Biochemist: The target is a bacterial acyl carrier protein, which carries growing chains during fatty acid synthesis. The binder is an antibody Fv.

Target sequence: MFEKIRAIIADKLSVNEDEITMETAFIDDLNADSLDIVELIMALEDELDMEIADEDAEKFVTVGDVVEYIKEHKGE

Starting Fv: VH: QVQLVQSGAEVKKPGASVKVSCKASGYTFASFILHWVRQAPGQGLEWMGYIFPGTDKIKYNEKFRGKATMTSDTSASTAYMELSSLRSDDTAVYYCARLVFPFGSRAYWGQGTTVTVSS VL: DIVMTQSPSTLSASVGDRVTITCKASQDIHRFLAWYQQKPGKAPKLLISDATTLQSGVPSRFSGSGSGTEFTLTISSLQPDDFATYFCQQYLRFPYTFGQGTKLEIK

Structure prediction before any mutation:
Amino acid sequence: MFEKIRAIIADKLSVNEDEITMETAFIDDLNADSLDIVELIMALEDELDMEIADEDAEKFVTVGDVVEYIKEHKGE
Amino acid sequence: QVQLVQSGAEVKKPGASVKVSCKASGYTFASFILHWVRQAPGQGLEWMGYIFPGTDKIKYNEKFRGKATMTSDTSASTAYMELSSLRSDDTAVYYCARLVFPFGSRAYWGQGTTVTVSS
Amino acid sequence: DIVMTQSPSTLSASVGDRVTITCKASQDIHRFLAWYQQKPGKAPKLLISDATTLQSGVPSRFSGSGSGTEFTLTISSLQPDDFATYFCQQYLRFPYTFGQGTKLEIK
Repeated sequence: MFEKIRAIIADKLSVNEDEITMETAFIDDLNADSLDIVELIMALEDELDMEIADEDAEKFVTVGDVVEYIKEHKGE
Repeated sequence: QVQLVQSGAEVKKPGASVKVSCKASGYTFASFILHWVRQAPGQGLEWMGYIFPGTDKIKYNEKFRGKATMTSDTSASTAYMELSSLRSDDTAVYYCARLVFPFGSRAYWGQGTTVTVSS
Repeated sequence: DIVMTQSPSTLSASVGDRVTITCKASQDIHRFLAWYQQKPGKAPKLLISDATTLQSGVPSRFSGSGSGTEFTLTISSLQPDDFATYFCQQYLRFPYTFGQGTKLEIK
């Protein structure tokens, strides 16, 4: 799961996949702006065929936050 | 109800320091970024930076780097901002706030803490 | 830094008037624009997010429009409670920045 999500993030933010870890922060480490964050969430929804509620998405600080959220909701 | 309750007004002399507190309630403190914003008398608002409580993620507006120090105590649901080497132009109202964010459509502001620096 | 410029700085109007406040960004901020109302001695109150989205509990006489670099806050029929200072704020990227404010005064 992490590897798939990492690949999506690396593609949408145009960063090196190998530099992404569970602790990588979107804003602080990847310099994501508000547009980047919106487009990333839309890409995750599309690639993983799921909906991410707004109140959940606003809590995503690190890649690990996204991975844990996806595992919890896809594994249901 | 989300509430941000700040410490009371402070009057300081130049060269002193001050620590403003912001106690949060009504939400999971560690789950949301908390911002600090100042407003000098008769002036607009200036973003000072944010803290993500409990994660060591802090971002300062470069204008305030070295002047402001942001910390938090997750067990007390309280954020702090310390201002050092106070000058008269540090006189302002200082707010803690949850600001708008992509997917976050609400904002919540503390009542503000007036810091007055007088010679 | 993204500079936000408001006009006018002060606006005098009467109850019932339609008023318009403009905010210009120094670069494209897409739709990441908020409008605040602030009364003396009080914290700002969020009126509009995402350039056009009216916040819960805000009267429908308030509306926002625009995208990119130019944005407008409109009050369709001014009420006594609307005399305040209004600020725009961009939240595309840090540092977040605010317009200098528009003071709306009773004529």

Where does the Fv sit?

Structural biologist: On a largely helical surface, where the target's hydrophobic I27, L35, I37, V38, I41 and V61 lie among acidic residues such as D28, D33, E58 and D65. All structures and binding changes here come from computational prediction, not from experiments. Numbering is sequential along each chain, and antibody residues are marked VH or VL. Each round is compared with the template, the best design so far.

Biochemist: What does VH I58L do in CDR-H2?

Structural biologist: Predicted binding is about the same, so the template stays. Either side chain only grazes target D28.

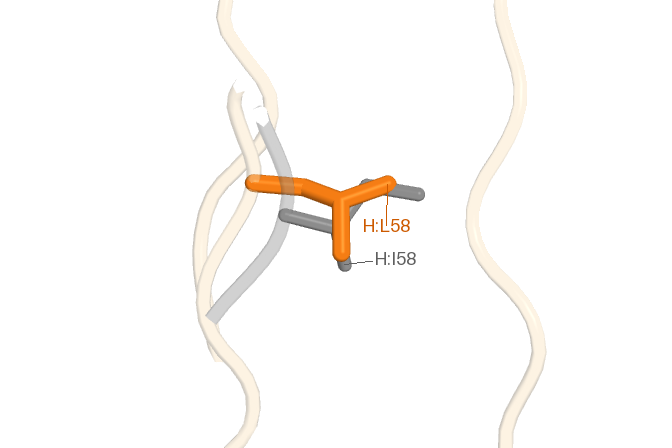
VH I58L, with the old side chain gray and the new one orange; target residues, blue in other close-ups, are too distant to appear. These views use one predicted model apiece and draw its polar contacts as dashes; some don't hold up in repeat predictions, and the text doesn't count them.

Biochemist: And VL L92F, in CDR-L3?

Structural biologist: It is a comparable predicted binder and is not kept. Both residues rest against target D33 and hydrogen-bond to target S34 through the backbone, which phenylalanine can offer as readily as leucine.

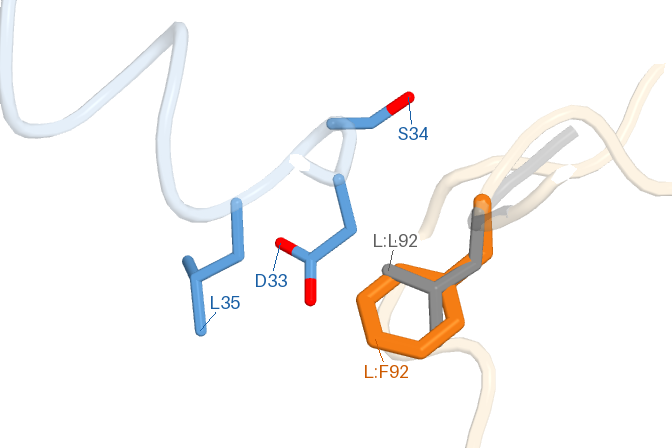
VL L92F beside target D33, S34 and L35.

Biochemist: What about VL F32Q, in CDR-L1?

Structural biologist: That is a far poorer predicted binder. The phenylalanine covers target S34, L35 and V38, whereas with glutamine the Fv cannot be placed reliably. A polar amide probably suits this greasy patch badly.

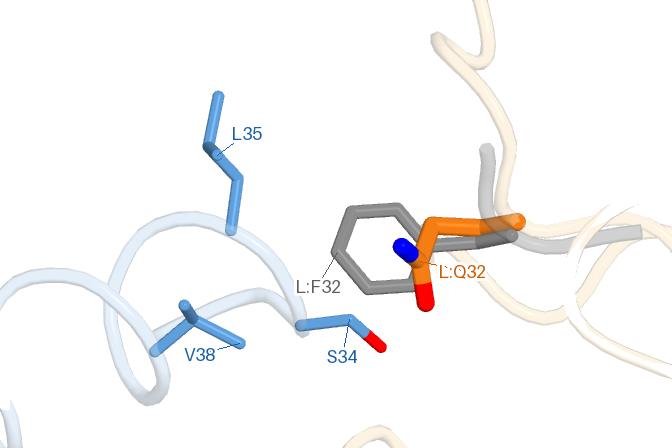
VL F32Q with target S34, L35 and V38.

Biochemist: How does VH I33L fare in CDR-H1?

Structural biologist: It gives a better predicted binder, which becomes the template. Isoleucine has no consistent contact, while leucine just reaches target I27. The different branching may fit more easily, but so light a touch hardly explains the gain.

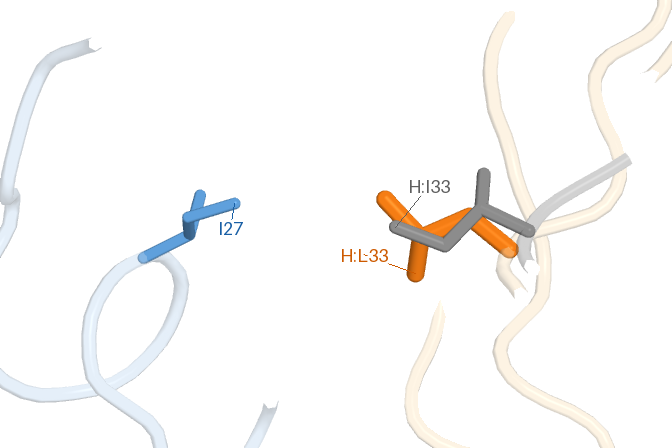
VH I33L near target I27.

Biochemist: What happens with VH F103W + VL F32Q?

Structural biologist: The pair makes a much poorer predicted binder, with no dependable placement. In the template, VH F103 of CDR-H3 nestles among target I37, V38, I41, D54, A57 and E58, and VL F32 covers the neighboring patch. VL F32Q is already damaging alone, so we cannot judge the tryptophan.

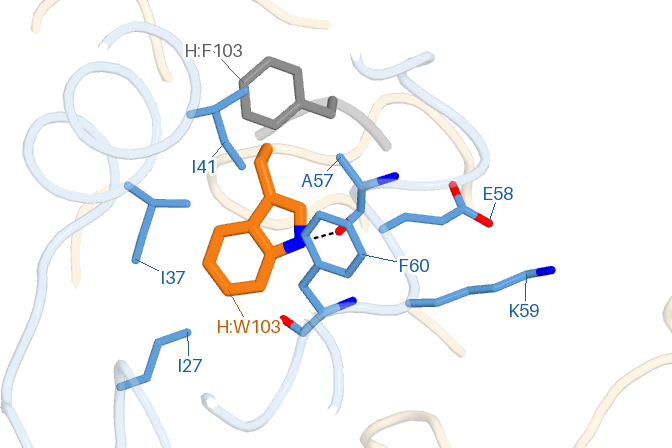
VH F103W amid target I27, I37, I41, A57, E58, K59 and F60.

Biochemist: And VH F32Y, in CDR-H1?

Structural biologist: This is a better predicted binder, and the tyrosine is carried forward. Both rings lie against target E58 and K59. A hydroxyl may suit those charged neighbors, though no new contact accounts for the improvement.

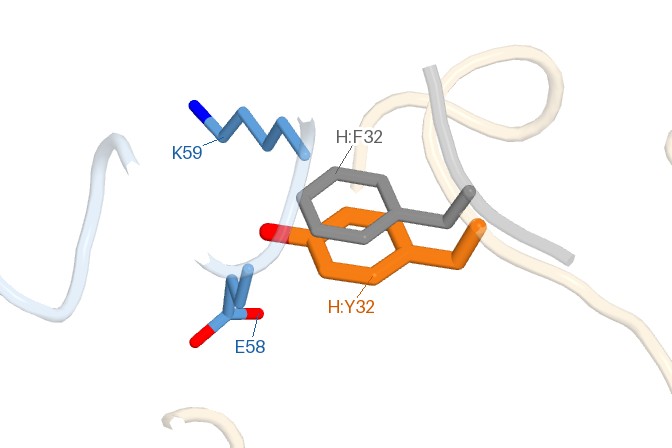
VH F32Y against target E58 and K59.

Biochemist: What does VH Y32A do at that same position?

Structural biologist: It yields a poorer predicted binder, so tyrosine stays. Alanine loses the contacts with target E58 and K59, and VH F103 also leaves E58, although VH Y50 picks up target I27. The position seems to need a ring's reach.

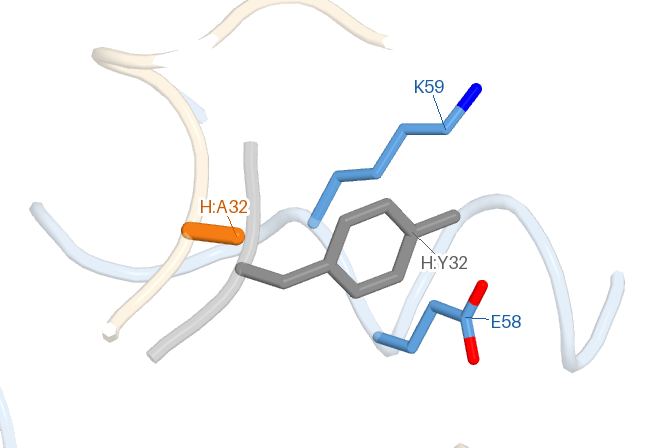
VH Y32A with target E58 and K59.

Biochemist: And next door, VH S31E?

Structural biologist: Predicted binding hardly moves, and serine remains. Where serine brushes target K59, glutamate presses against it and forms a salt bridge, while the VH G104 backbone gains a hydrogen bond to target E58. The cost of bringing another negative charge to an acidic surface may cancel those gains.

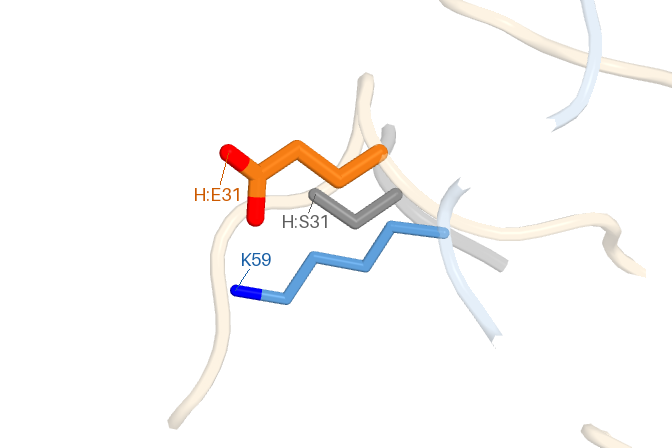
VH S31E beside target K59.

Biochemist: How about VH F103N?

Structural biologist: A far poorer predicted binder results. The ring's contacts around target I37, V38, I41 and A57 give way to an uncertain binding arrangement. Asparagine is probably too small and polar for that hydrophobic surface.

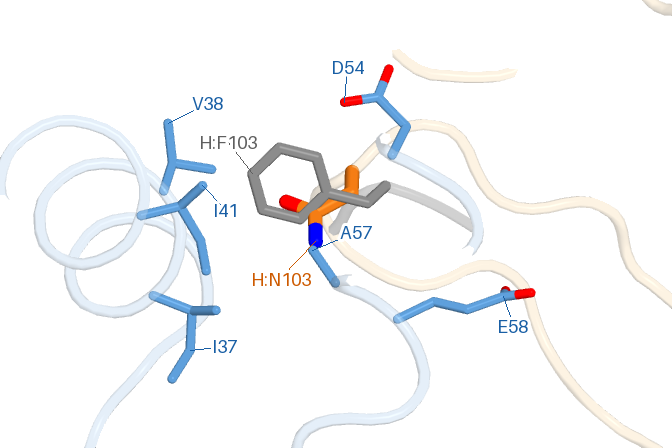
VH F103N with target I37, V38, I41, D54, A57 and E58.

Biochemist: What comes of VH K57I, in CDR-H2?

Structural biologist: It is a better predicted binder and the new template. Lysine leans on target A25 and forms a salt bridge with target D29; isoleucine only skims target A25, D28, V61 and T62. Meanwhile, VH L33 settles onto target V61, so improved packing nearby may outweigh the lost charge pair.

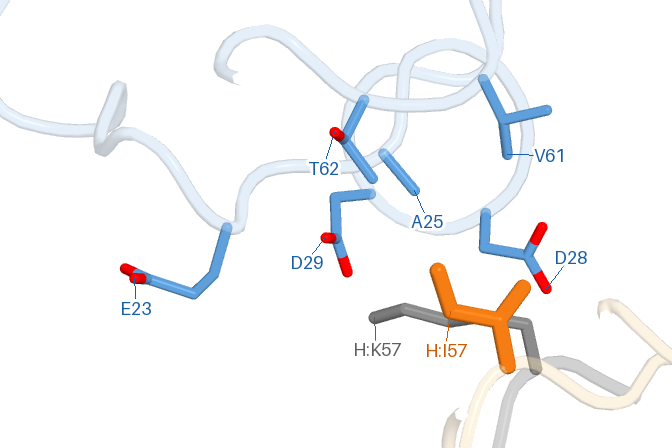
VH K57I among target E23, A25, D28, D29, V61 and T62.

Biochemist: And VH P102S, in CDR-H3?

Structural biologist: Serine makes this a much poorer predicted binder. Proline sits against target S34 and I37, and without it no convincing complex emerges. Its rigid ring may both supply a nonpolar contact and shape the loop between VH F101 and VH F103.

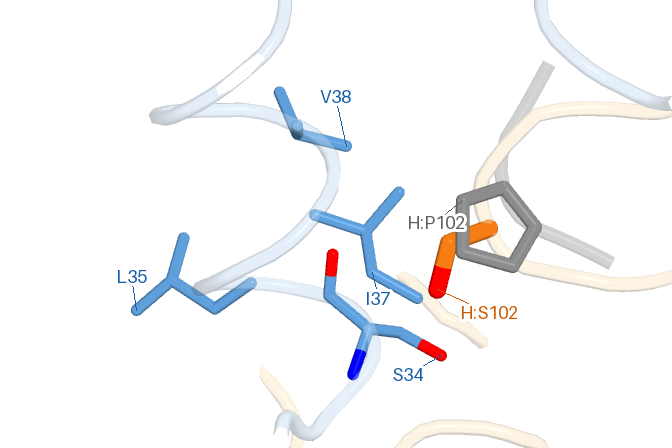
VH P102S, with the variant laid onto the template's pose, beside target S34, L35, I37 and V38.

Biochemist: What does VL L92R do?

Structural biologist: It is a far poorer predicted binder. Arginine keeps neither leucine's contact with target D33 nor its backbone hydrogen bonds to target S34, and VH S31 loses target K59. Since leucine and phenylalanine both serve here, a hydrophobic side chain may help hold the backbone in place.

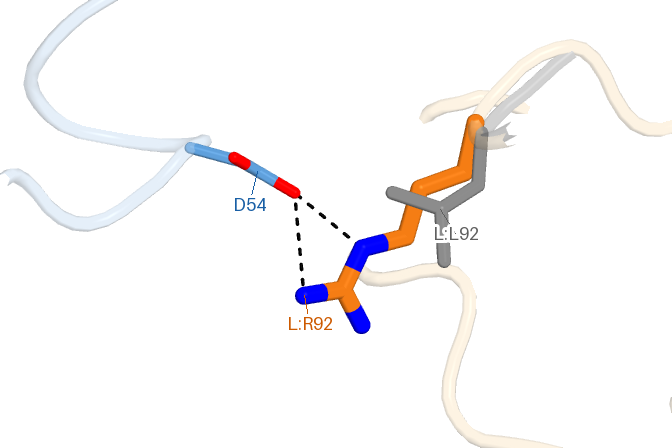
VL L92R, with the template laid onto the variant's pose, shown with target D54.

Biochemist: How does VL H30Y + VL R31W turn out in CDR-L1?

Structural biologist: As a predicted binder it is about level with the template, so neither substitution is kept. Tyrosine meets target L35 as histidine does, and tryptophan lies across target L35 and V38, where arginine only grazes V38. The extra contact brings no evident benefit.

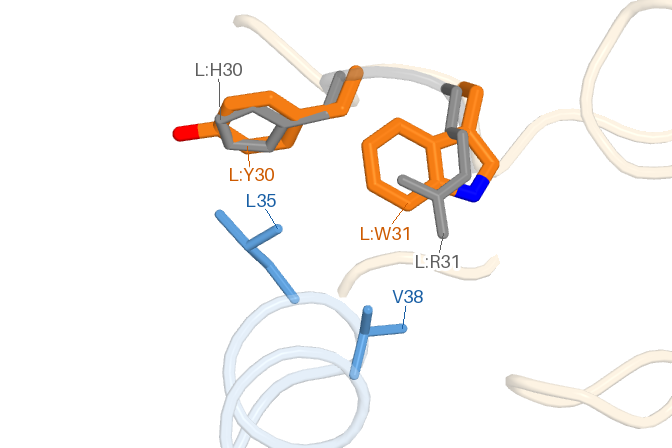
VL H30Y + VL R31W beside target L35 and V38.

Biochemist: What about VH F103V?

Structural biologist: Valine gives a poorer predicted binder. It retains target V38, I41 and A57 but loses I37, D54 and E58. VH F101 takes up target I37 and E58 while releasing I27. A small hydrophobic residue apparently does part of the ring's job, which asparagine cannot.

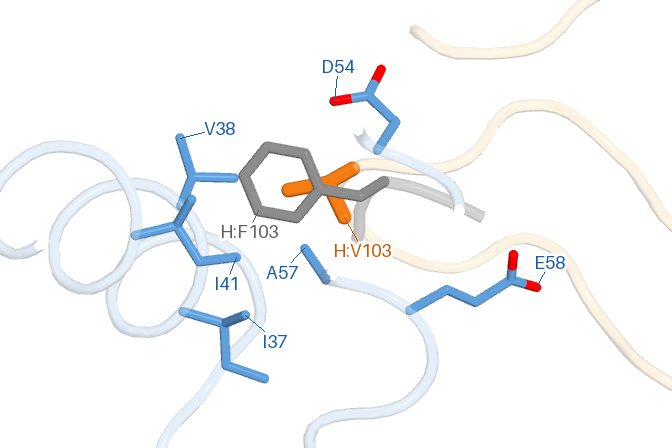
VH F103V with target I37, V38, I41, D54, A57 and E58.

Biochemist: And its neighbor, VH G104I?

Structural biologist: That variant is a much poorer predicted binder. Isoleucine presses on target E58, which glycine scarcely reaches, but VH F103 loses E58 and VH L33 loses target V61. The loop may need glycine's small size or backbone freedom.

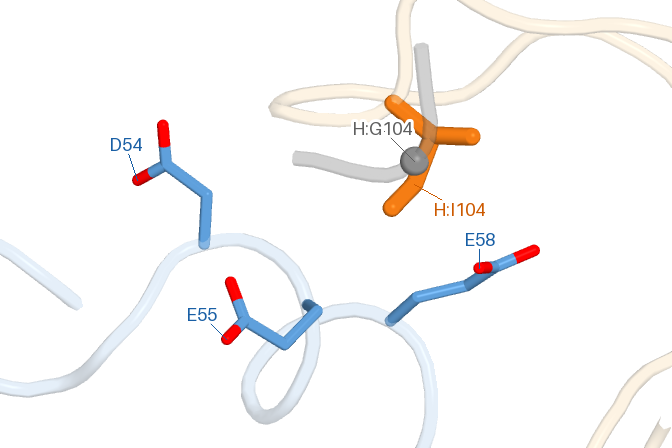
VH G104I near target D54, E55 and E58.

Biochemist: What happens with VH F52Y + VH G54K, in CDR-H2?

Structural biologist: Together they make a better predicted binder, and both enter the template. Tyrosine keeps phenylalanine's contact with target V61 and adds packing and a hydrogen bond with target D65. Lysine replaces a glycine with no steady contact and forms salt bridges to target D65 and E68. VH I57 also settles against target D28, and target E58 passes from VH F103 to VH F101. Both substitutions plausibly complement this acidic edge, but their contributions cannot be separated.

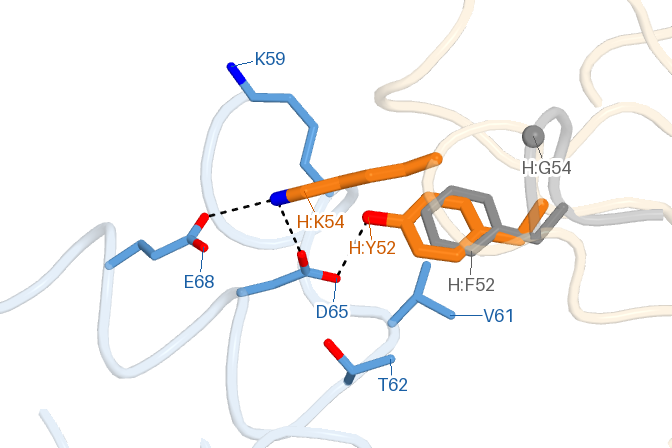
VH F52Y + VH G54K with target K59, V61, T62, D65 and E68.

Biochemist: And VH Y50R + VL F32I?

Structural biologist: This is a far poorer predicted binder, so the template stands. In CDR-H2, arginine swaps tyrosine's hydrogen bond to target D28 for a salt bridge, while the VL isoleucine loses the ring's hold on target S34, L35 and V38. VH K59 and VH F101 also leave target I27, and VH F103 leaves target I41. The lost VL ring is a plausible cause, given VL F32Q, but either substitution could be responsible.

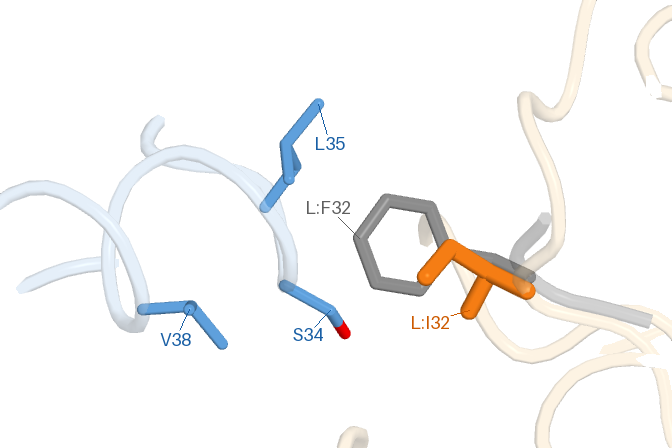
VL F32I with target S34, L35 and V38.

Biochemist: Which design ranks highest overall?

Structural biologist: The one carrying VH F32Y + I33L + F52Y + G54K + K57I, with VL unchanged. It is a far better predicted binder than the starting Fv, and its interface is modelled with confidence.

Its sequence is: VH: QVQLVQSGAEVKKPGASVKVSCKASGYTFASYLLHWVRQAPGQGLEWMGYIYPKTDIIKYNEKFRGKATMTSDTSASTAYMELSSLRSDDTAVYYCARLVFPFGSRAYWGQGTTVTVSS VL: DIVMTQSPSTLSASVGDRVTITCKASQDIHRFLAWYQQKPGKAPKLLISDATTLQSGVPSRFSGSGSGTEFTLTISSLQPDDFATYFCQQYLRFPYTFGQGTKLEIK

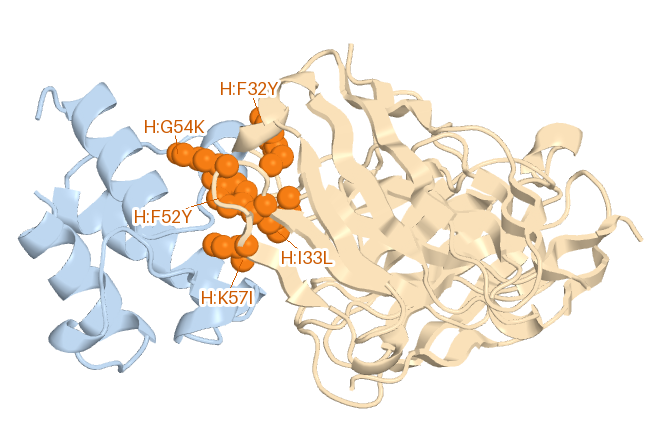
The whole final complex, with the target pale blue, the Fv pale orange and side chains that differ from the start as orange spheres.

Biochemist: So what does this target want from a binder?

Structural biologist: The predictions favor a hydrophobic center built from rings: VH F103 on target I37, V38, I41 and A57, and VL F32 on target S34, L35 and V38. Alongside them, VH F101 covers target I27 and I37, and the loop does best with VH P102 and VH G104 intact. Leucine or phenylalanine at VL 92 preserves the backbone bonds to target S34.

Around that center, they favor VH Y32 against target E58 and K59, aliphatic VH L33 and VH I57, and the pairing of VH Y52 with VH K54 facing target D65 and E68. Salt bridges from VH R98 to target E58 and VL R93 to target D33 persist, though no round tests them.

They disfavor shrinking the central rings or replacing them with polar residues, alanine at VH 32, bulk at VH 104 and arginine at VL 92. An added contact or salt bridge does not by itself make a better predicted binder.